The target was the Tetracyclin repressor-like C-terminal group 31 domain-containing protein from Micromonosporaceae.

Target (residues written without a prefix): MLDRWLSTGRARTLARYACLLEAVHRPELRPILDHGTVLRVQARDLLARAGAPDPRRQGDQFVAFVDGLLFDRLVGAGALSAPPAGSAESRADLRSAVRTLLRAFTGG

Starting antibody Fv (heavy chain H: and light chain L:, each numbered sequentially): VH: QVQLVQSGAEVKKPGSSVKVSCKASGGDFDIYVFHWVRQAPGQGLEWMGGILLIMGTTDYNQRFKGRVTITADESTSTAYMELSSLRSEDTAVYYCARQDFDQPPSELKEYWGQGTLVTVSS VL: DIVMTQTPLSLSVTPGQPASISCRSSQSVVDSYGNALLHWYLQKPGQSPQLLIYFLSNRASGVPDRFSGSGSGTDFTLKISRVEAEDVGVYYCMQALGGLMTFGQGTKLEIK

Predicted complex (target, then binder):
């Protein structure tokens, strides 16, 4: 899933971040870009199922951390050093990062 | 196109166990929740439980407490449901379903397996 | 445990006419953020269930706009503005609060 957002969905992901950055200067754009209701509900459910003590807050934080990871892989230092998007290595690396985040929220 | 392929139909005797598999197509890293839902002949849908693939954490319908075990193999995107101490009323079609995340603009994406008929008869 | 109750359990409709299916929950299905975790499914004859409506009123991909969901509190409704022959099957409401899934009994829709 996340690996596909960096590979086949790369252009869509870049466009989303460009629009979010533009919305800093054009606040009327933020409601148009906020399709986060479904993703936010799913992330909160994910954290609850993982055993997190505050799934509402921690689900929102999880989404924020994943966005940070994706942004770094697309335009940051990670774009130069991370495994190629779509590769088995990239999928394993992203899985490890997500599991680390979930464990950090759950004490496990 | 995501497809969930379940194991084949089974005929079981009362008191035995059955284990049904559900394999998802694709080799991606996955933040997936697999659900198991059954349907007795002529009856409605009944949720049995679910598993968060990446963490292996499970939730069960209390009506099946102690008889159902849900497991998964994240490396193959395969979920398993084992129902023990089978009774004639456990005769049903057993479905797996998987909920996926998607990029914004996101929507709930949910995929269902073809179903597995389990017949419990003496 | 949350109980989901559907009415009617069977519905016979002339093609082109509207249909309405009611679903009631024994408890609120609204999460702490105000989202109603209420979904609708259609199971066509001989097929697996498929998602129609999620989070009260959102149509799943490929679902025609003649399907709509609404409701509040514990009372929910699925409407079909003009029933077509392909709409035949059993409709289920389902609540997902707390990561648990509870289905209604189902409503069989038939064509007159």
């Amino acid at each position: 899933m996340l690996d596909r957002w960096l590979s086949t969905g790369r252009a869509r992901t870049l466009a989303r971040y460009a629009c979010l950055l533009e919305a800093v200067h054009r606040p009327e754009l933020r409601p148009i870009l906020d399709h986060g209701t479904v993703l936010r509900v799913q992330a909160r459910d994910l954290l609850a199922r993982a055993g997190a003590p505050d799934p509402r807050r921690q689900g929102d934080q999880f989404v924020a951390f994943v966005d940070g990871l994706l942004f770094d892989r697309l335009v940051g230092a990670g774009a130069l050093s991370a495994p190629p998007a779509g590769s088995a290595e990239s999928r394993a690396d992203l899985r490890s990062a997500v599991r680390t985040l979930l464990r950090a929220f759950t004490g496990g | 196109q995501v497809q969930l392929v379940q194991s084949g139909a089974e005929v079981k005797k009362p008191g035995s166990s059955v284990k049904v598999s559900c394999k998802a197509s694709g080799g991606d890293f996955d933040i997936y929740v697999f659900h198991w839902v059954r349907q007795a002949p002529g009856q409605g849908l009944e949720w049995m439980g679910g598993i968060l693939l990446i963490m292996g954490t499970t939730d069960y319908n209390q009506r099946f407490k102690g008889r159902v075990t849900i497991t998964a193999d994240e490396s193959t995107s395969t979920a398993y449901m084992e129902l023990s101490s089978l009774r004639s009323e456990d005769t049903a079609v057993y479905y797996c379903a998987r909920q996926d995340f998607d990029q914004p603009p996101s929507e709930l994406k949910e995929y269902w397996g073809q179903g597995t008929l389990v017949t419990v008869s003496s | 445990d949350i109980v989901m109750t559907q009415t009617p359990l069977s519905l016979s409709v002339t093609p082109g006419q509207p249909a309405s299916i009611s679903c009631r929950s024994s408890q609120s299905v609204v999460d702490s953020y105000g989202n109603a975790l209420l979904h609708w499914y259609l199971q066509k004859p001989g097929q697996s269930p498929q998602l129609l409506i999620y989070f009260l009123s959102n149509r799943a991909s490929g679902v025609p706009d003649r399907f709509s969901g609404s409701g509040s509190g514990t009372d929910f409704t699925l409407k079909i503005s003009r029933v077509e022959a392909e709409d035949v099957g059993v409709y289920y409401c389902m609540q997902a609060l707390g990561g648990l899934m509870t289905f209604g009994q189902g409503t069989k829709l038939e064509i007159k």

All structures and binding effects described here were computed, and none was measured.

The predicted affinity of the H:Y32R + L:Y33Q variant came out behind that of the starting design, which remained the reference. H:Y32 in CDR-H1 had rested against M1, while L:Y33 in CDR-L1 had packed against R56 and hydrogen-bonded to it. The variant could not be placed reliably, and the cost could not be assigned to either lost ring alone.

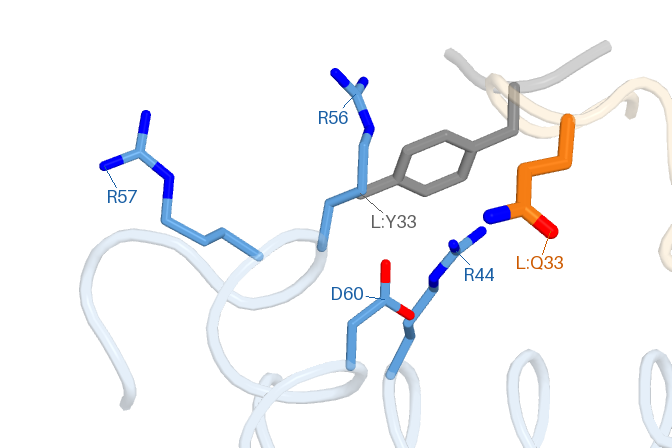
L:Y33Q is shown with the old side chain in gray, the new one in orange, and target residues R44, R56, R57 and D60 in blue. Throughout, dashed lines are the polar contacts of just the one model drawn; the text goes by what most predictions agree on, which may be fewer bonds.

The H:S106P variant's affinity was estimated to be higher than the reference's. In CDR-H3, a serine hydrogen bond to the backbone of target H35 gave way to proline packing against W5, V38 and L39. H:P104 also gained contacts, although the H:D59 salt bridge to R49 was among several losses. A rigid, nonpolar ring probably suited this hydrophobic helical surface, and the change was kept.

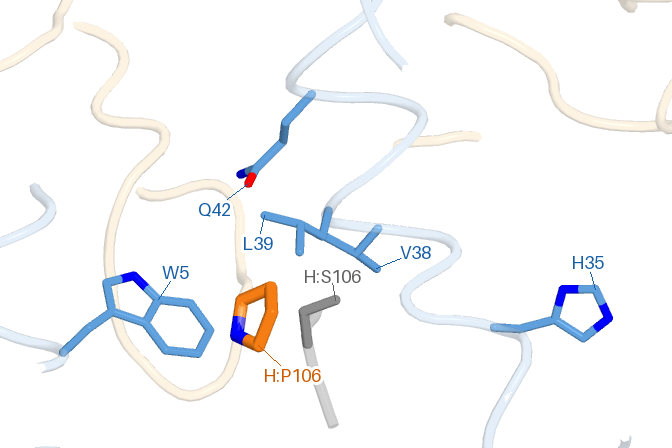
H:S106P is shown beside target W5, H35, V38, L39 and Q42.

Had L:F55S been adopted, the target was predicted to be held far more weakly. The CDR-L2 phenylalanine had covered V38, V41 and Q42. No dependable pose emerged with serine, which was presumably too small and polar to cover the two valines.

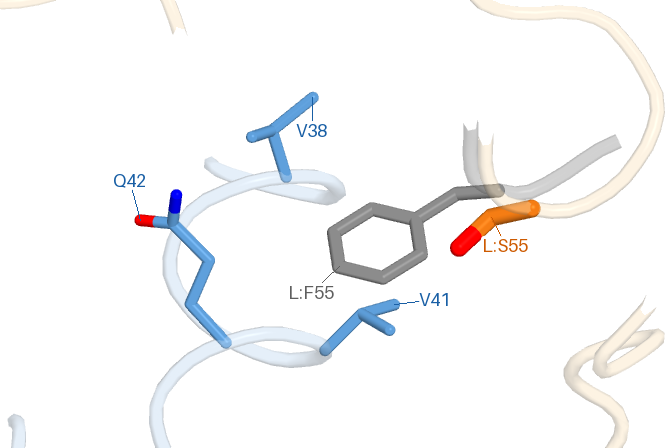
L:F55S is laid onto the reference pose near target V38, V41 and Q42.

In the model, the L:N35D variant seemed to bind much less strongly than the reference. The CDR-L1 asparagine had lain against V41, and the aspartate's placement was uncertain. Since their shapes are similar, a negative charge beside a nonpolar side chain was the likely problem. Asparagine stayed.

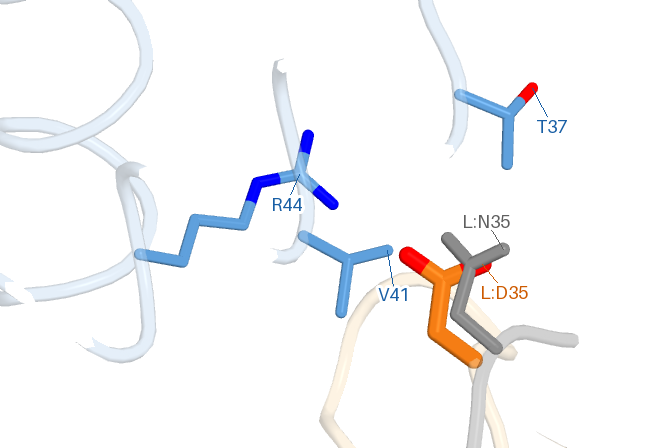
L:N35D is laid onto the reference pose near target T37, V41 and R44.

Set against the reference, the computed affinity of H:I31L came out about even. Leucine at this CDR-H1 position retained the contacts with L46 and V98 but lost M1, while H:Y32 gained a hydrogen bond to R4. Either isomer appeared to fit the hydrophobic patch, and the change was not taken forward.

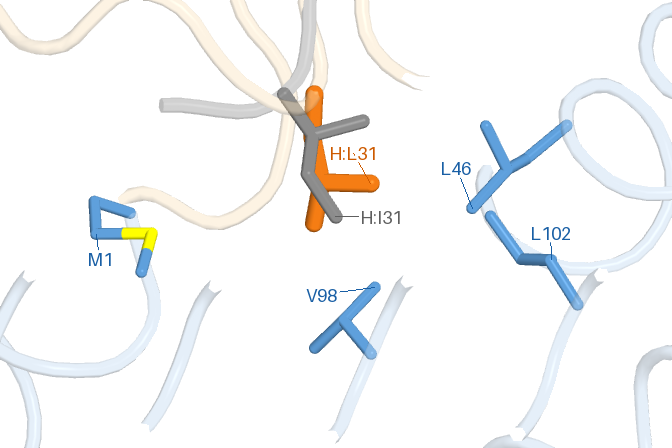
H:I31L is shown with target M1, L46, V98 and L102.

The affinity of L:Y33P + L:F55E was estimated to be far below the reference's. L:Y33 had leaned on R44 and R56, and L:F55 on V38, V41 and Q42, but the variant gave no trustworthy arrangement to compare. The result fitted a need for a nonpolar group at L:55, as serine had suggested, though proline might also have distorted CDR-L1. Both changes were dropped.

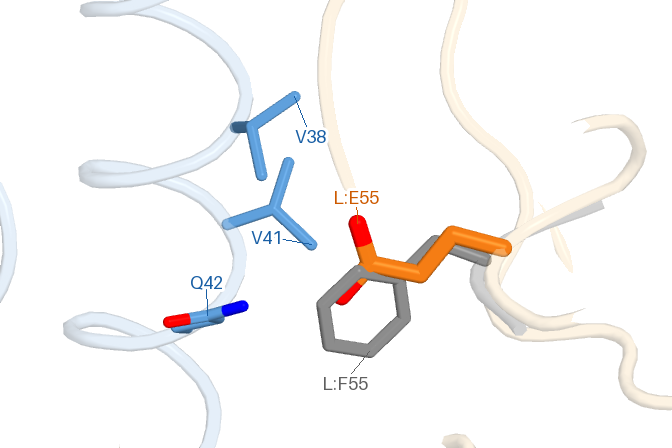
L:F55E is shown beside target V38, V41 and Q42.

With H:F29S + H:P104M adopted, the target was expected to be held more tightly, and this variant became the reference. H:F29 in CDR-H1 had only grazed R95, and serine made no lasting contact. In CDR-H3, methionine kept proline's contacts with W5 and G9 and traded R4 for R12. Elsewhere, H:H35 gained a hydrogen bond to R49, H:V33 left that arginine, and L:L37 met V41 and D45. Methionine's flexible reach may have helped, but neither change was tested alone.

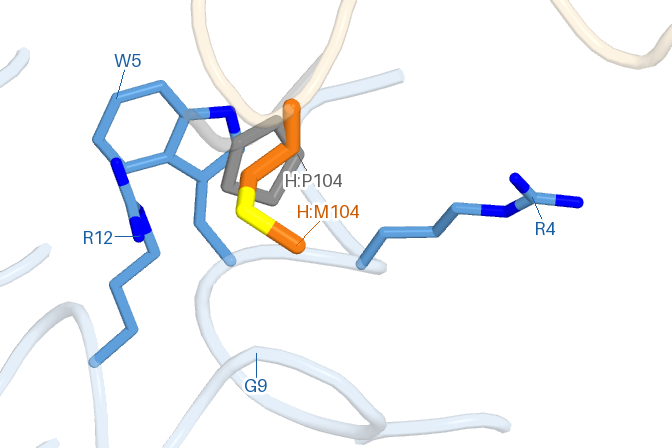
H:P104M is shown among target R4, W5, G9 and R12.

As modelled, H:Q103L + L:M101W appeared to bind less strongly than the reference and was set aside. H:Q103 in CDR-H3 had brushed M1 and W5, whereas leucine settled against L39, Q42 and F62. In CDR-L3, tryptophan made only marginal contact with R49, like the methionine before it. Losing the bond from H:H35 to R49 and the contact from H:M104 to G9 may have outweighed the gains.

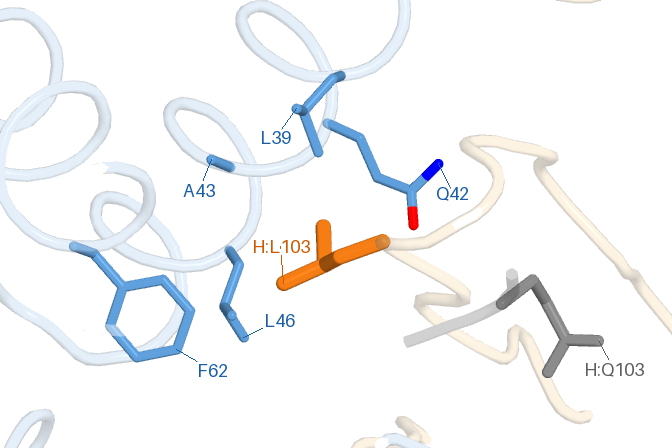
H:Q103L is shown near target L39, Q42, A43, L46 and F62, with the old binder laid onto the new pose.

The predicted affinity of H:P105I came out roughly level with the reference's. The CDR-H3 proline had touched R12, and isoleucine touched W5 instead. Other contacts shifted both ways, with H:I31 reaching F62 and H:F101 leaving D45, which suggested an even exchange. Proline was retained.

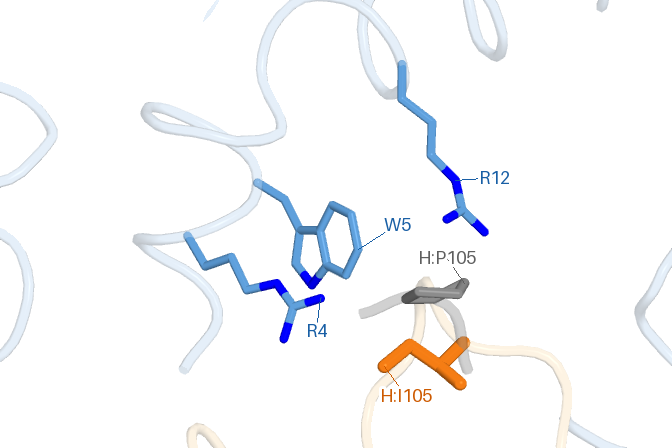
H:P105I is shown with target R4, W5 and R12.

The H:L52I variant's affinity was estimated to be close to that of the reference, which stayed unchanged. Both side chains at this CDR-H2 position sat against L46, R49 and A50. Despite some rearranged contacts nearby, the site seemed indifferent to where the side chain branched.

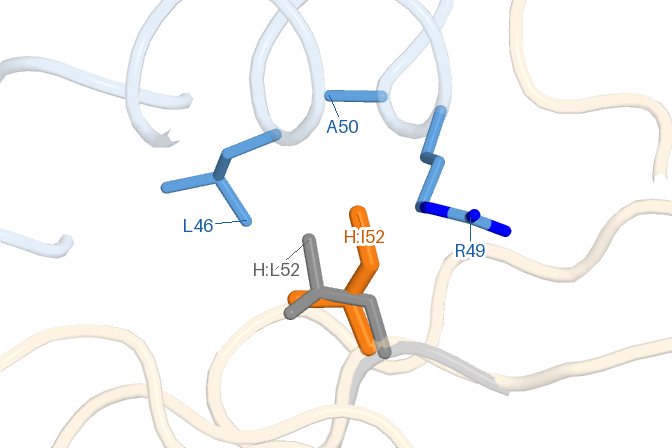
H:L52I is shown against target L46, R49 and A50.

Adopting H:M55L was predicted to tighten the hold on the target. Leucine in CDR-H2 preserved methionine's packing with L102 and R103 and added A50. Its branched, less flexible side chain plausibly fitted more snugly among these helical residues. This variant became the reference.

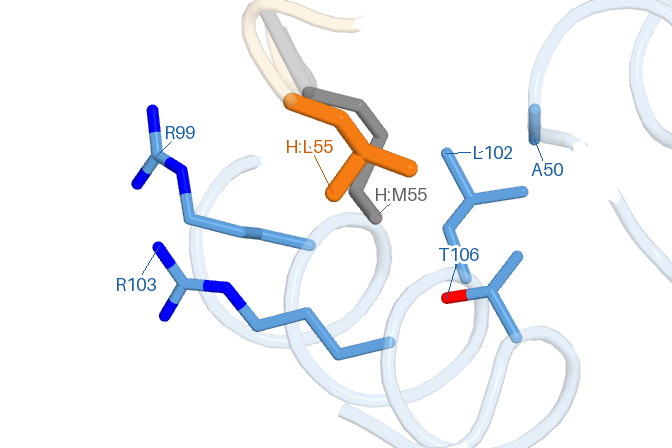
H:M55L is shown among target A50, R99, L102, R103 and T106.

The H:F101N variant seemed, by computation, to bind less strongly than the reference. The CDR-H3 phenylalanine had stretched along one helix face over Q42, D45, L46 and R49, whereas asparagine scarcely reached Q42. Neighbouring H:D102 also lost its main-chain hydrogen bond with M1. The site apparently needed a broad nonpolar surface, and phenylalanine stayed.

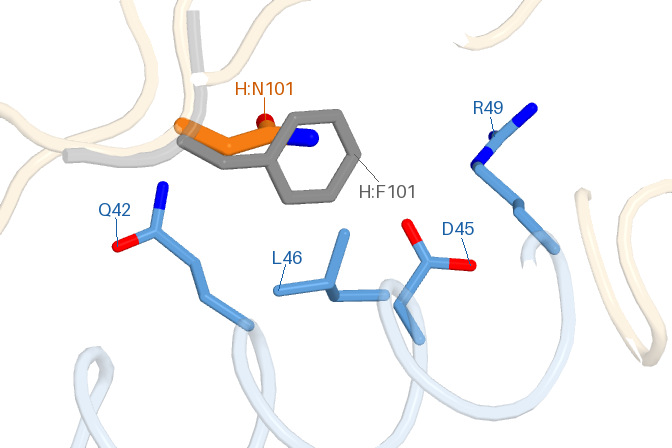
H:F101N is shown along target Q42, D45, L46 and R49.

On its own, H:Q103L came out behind the reference in predicted affinity and was not kept. Glutamine had been at the fringe of R4 and W5, while leucine engaged L39 and F62. New hydrogen bonds formed elsewhere, but H:D28 lost its contacts with M1 and R91, and H:D30 its packing with R91. In both variants carrying it, this leucine may have found hydrophobic partners at the expense of the wider fit.

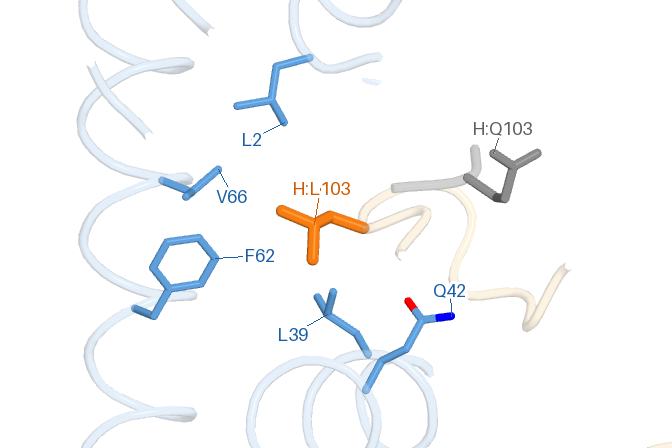
H:Q103L is shown near target L2, L39, Q42, F62 and V66, with the old binder laid onto the new pose.

Tried on the updated reference, H:I31L was again estimated to leave affinity about the same. Both isomers contacted L46 and V98. H:I54 lost its contact with V98 and L:S32 its hydrogen bond to R56, without an evident cost. Isoleucine remained.

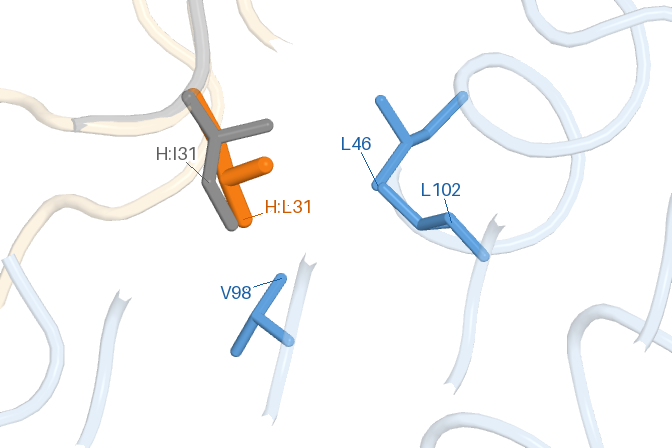
H:I31L is shown beside target L46, V98 and L102.

The best design overall carried H:F29S + H:M55L + H:P104M + H:S106P. Its predicted binding was far better than that of the start, and its interface was modelled with confidence.

Final sequence: VH: QVQLVQSGAEVKKPGSSVKVSCKASGGDSDIYVFHWVRQAPGQGLEWMGGILLILGTTDYNQRFKGRVTITADESTSTAYMELSSLRSEDTAVYYCARQDFDQMPPELKEYWGQGTLVTVSS VL: DIVMTQTPLSLSVTPGQPASISCRSSQSVVDSYGNALLHWYLQKPGQSPQLLIYFLSNRASGVPDRFSGSGSGTDFTLKISRVEAEDVGVYYCMQALGGLMTFGQGTKLEIK

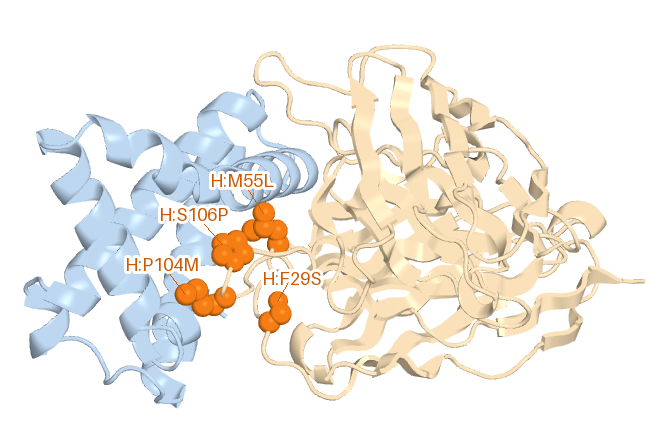
The whole final complex is shown with the target in pale blue, the binder in pale orange, and the side chains that differ from the start as orange spheres.

The predictions favored nonpolar coverage of the target's helices: an aromatic ring at L:55 over V38 and V41, another at H:101 along Q42 to R49, leucine at H:55 against A50 and L102, and proline at H:106 against W5 and L39. Methionine at H:104 and serine at H:29 were supported only as a pair. Either leucine or isoleucine served at H:31 and H:52.

Around this core, acidic side chains formed salt bridges with target arginines in the final model: H:D28 with R4, H:D30 with R91 and R95, H:E74 with R99, and L:D31 with R44. None of these was varied, so their value remained an inference.

The predictions disfavored small polar replacements for the phenylalanines at L:55 and H:101, a negative charge at L:35, and the polar replacements tried together at H:Y32 and L:Y33. They also disfavored leucine at H:103, where added hydrophobic contact came with weaker modelled binding.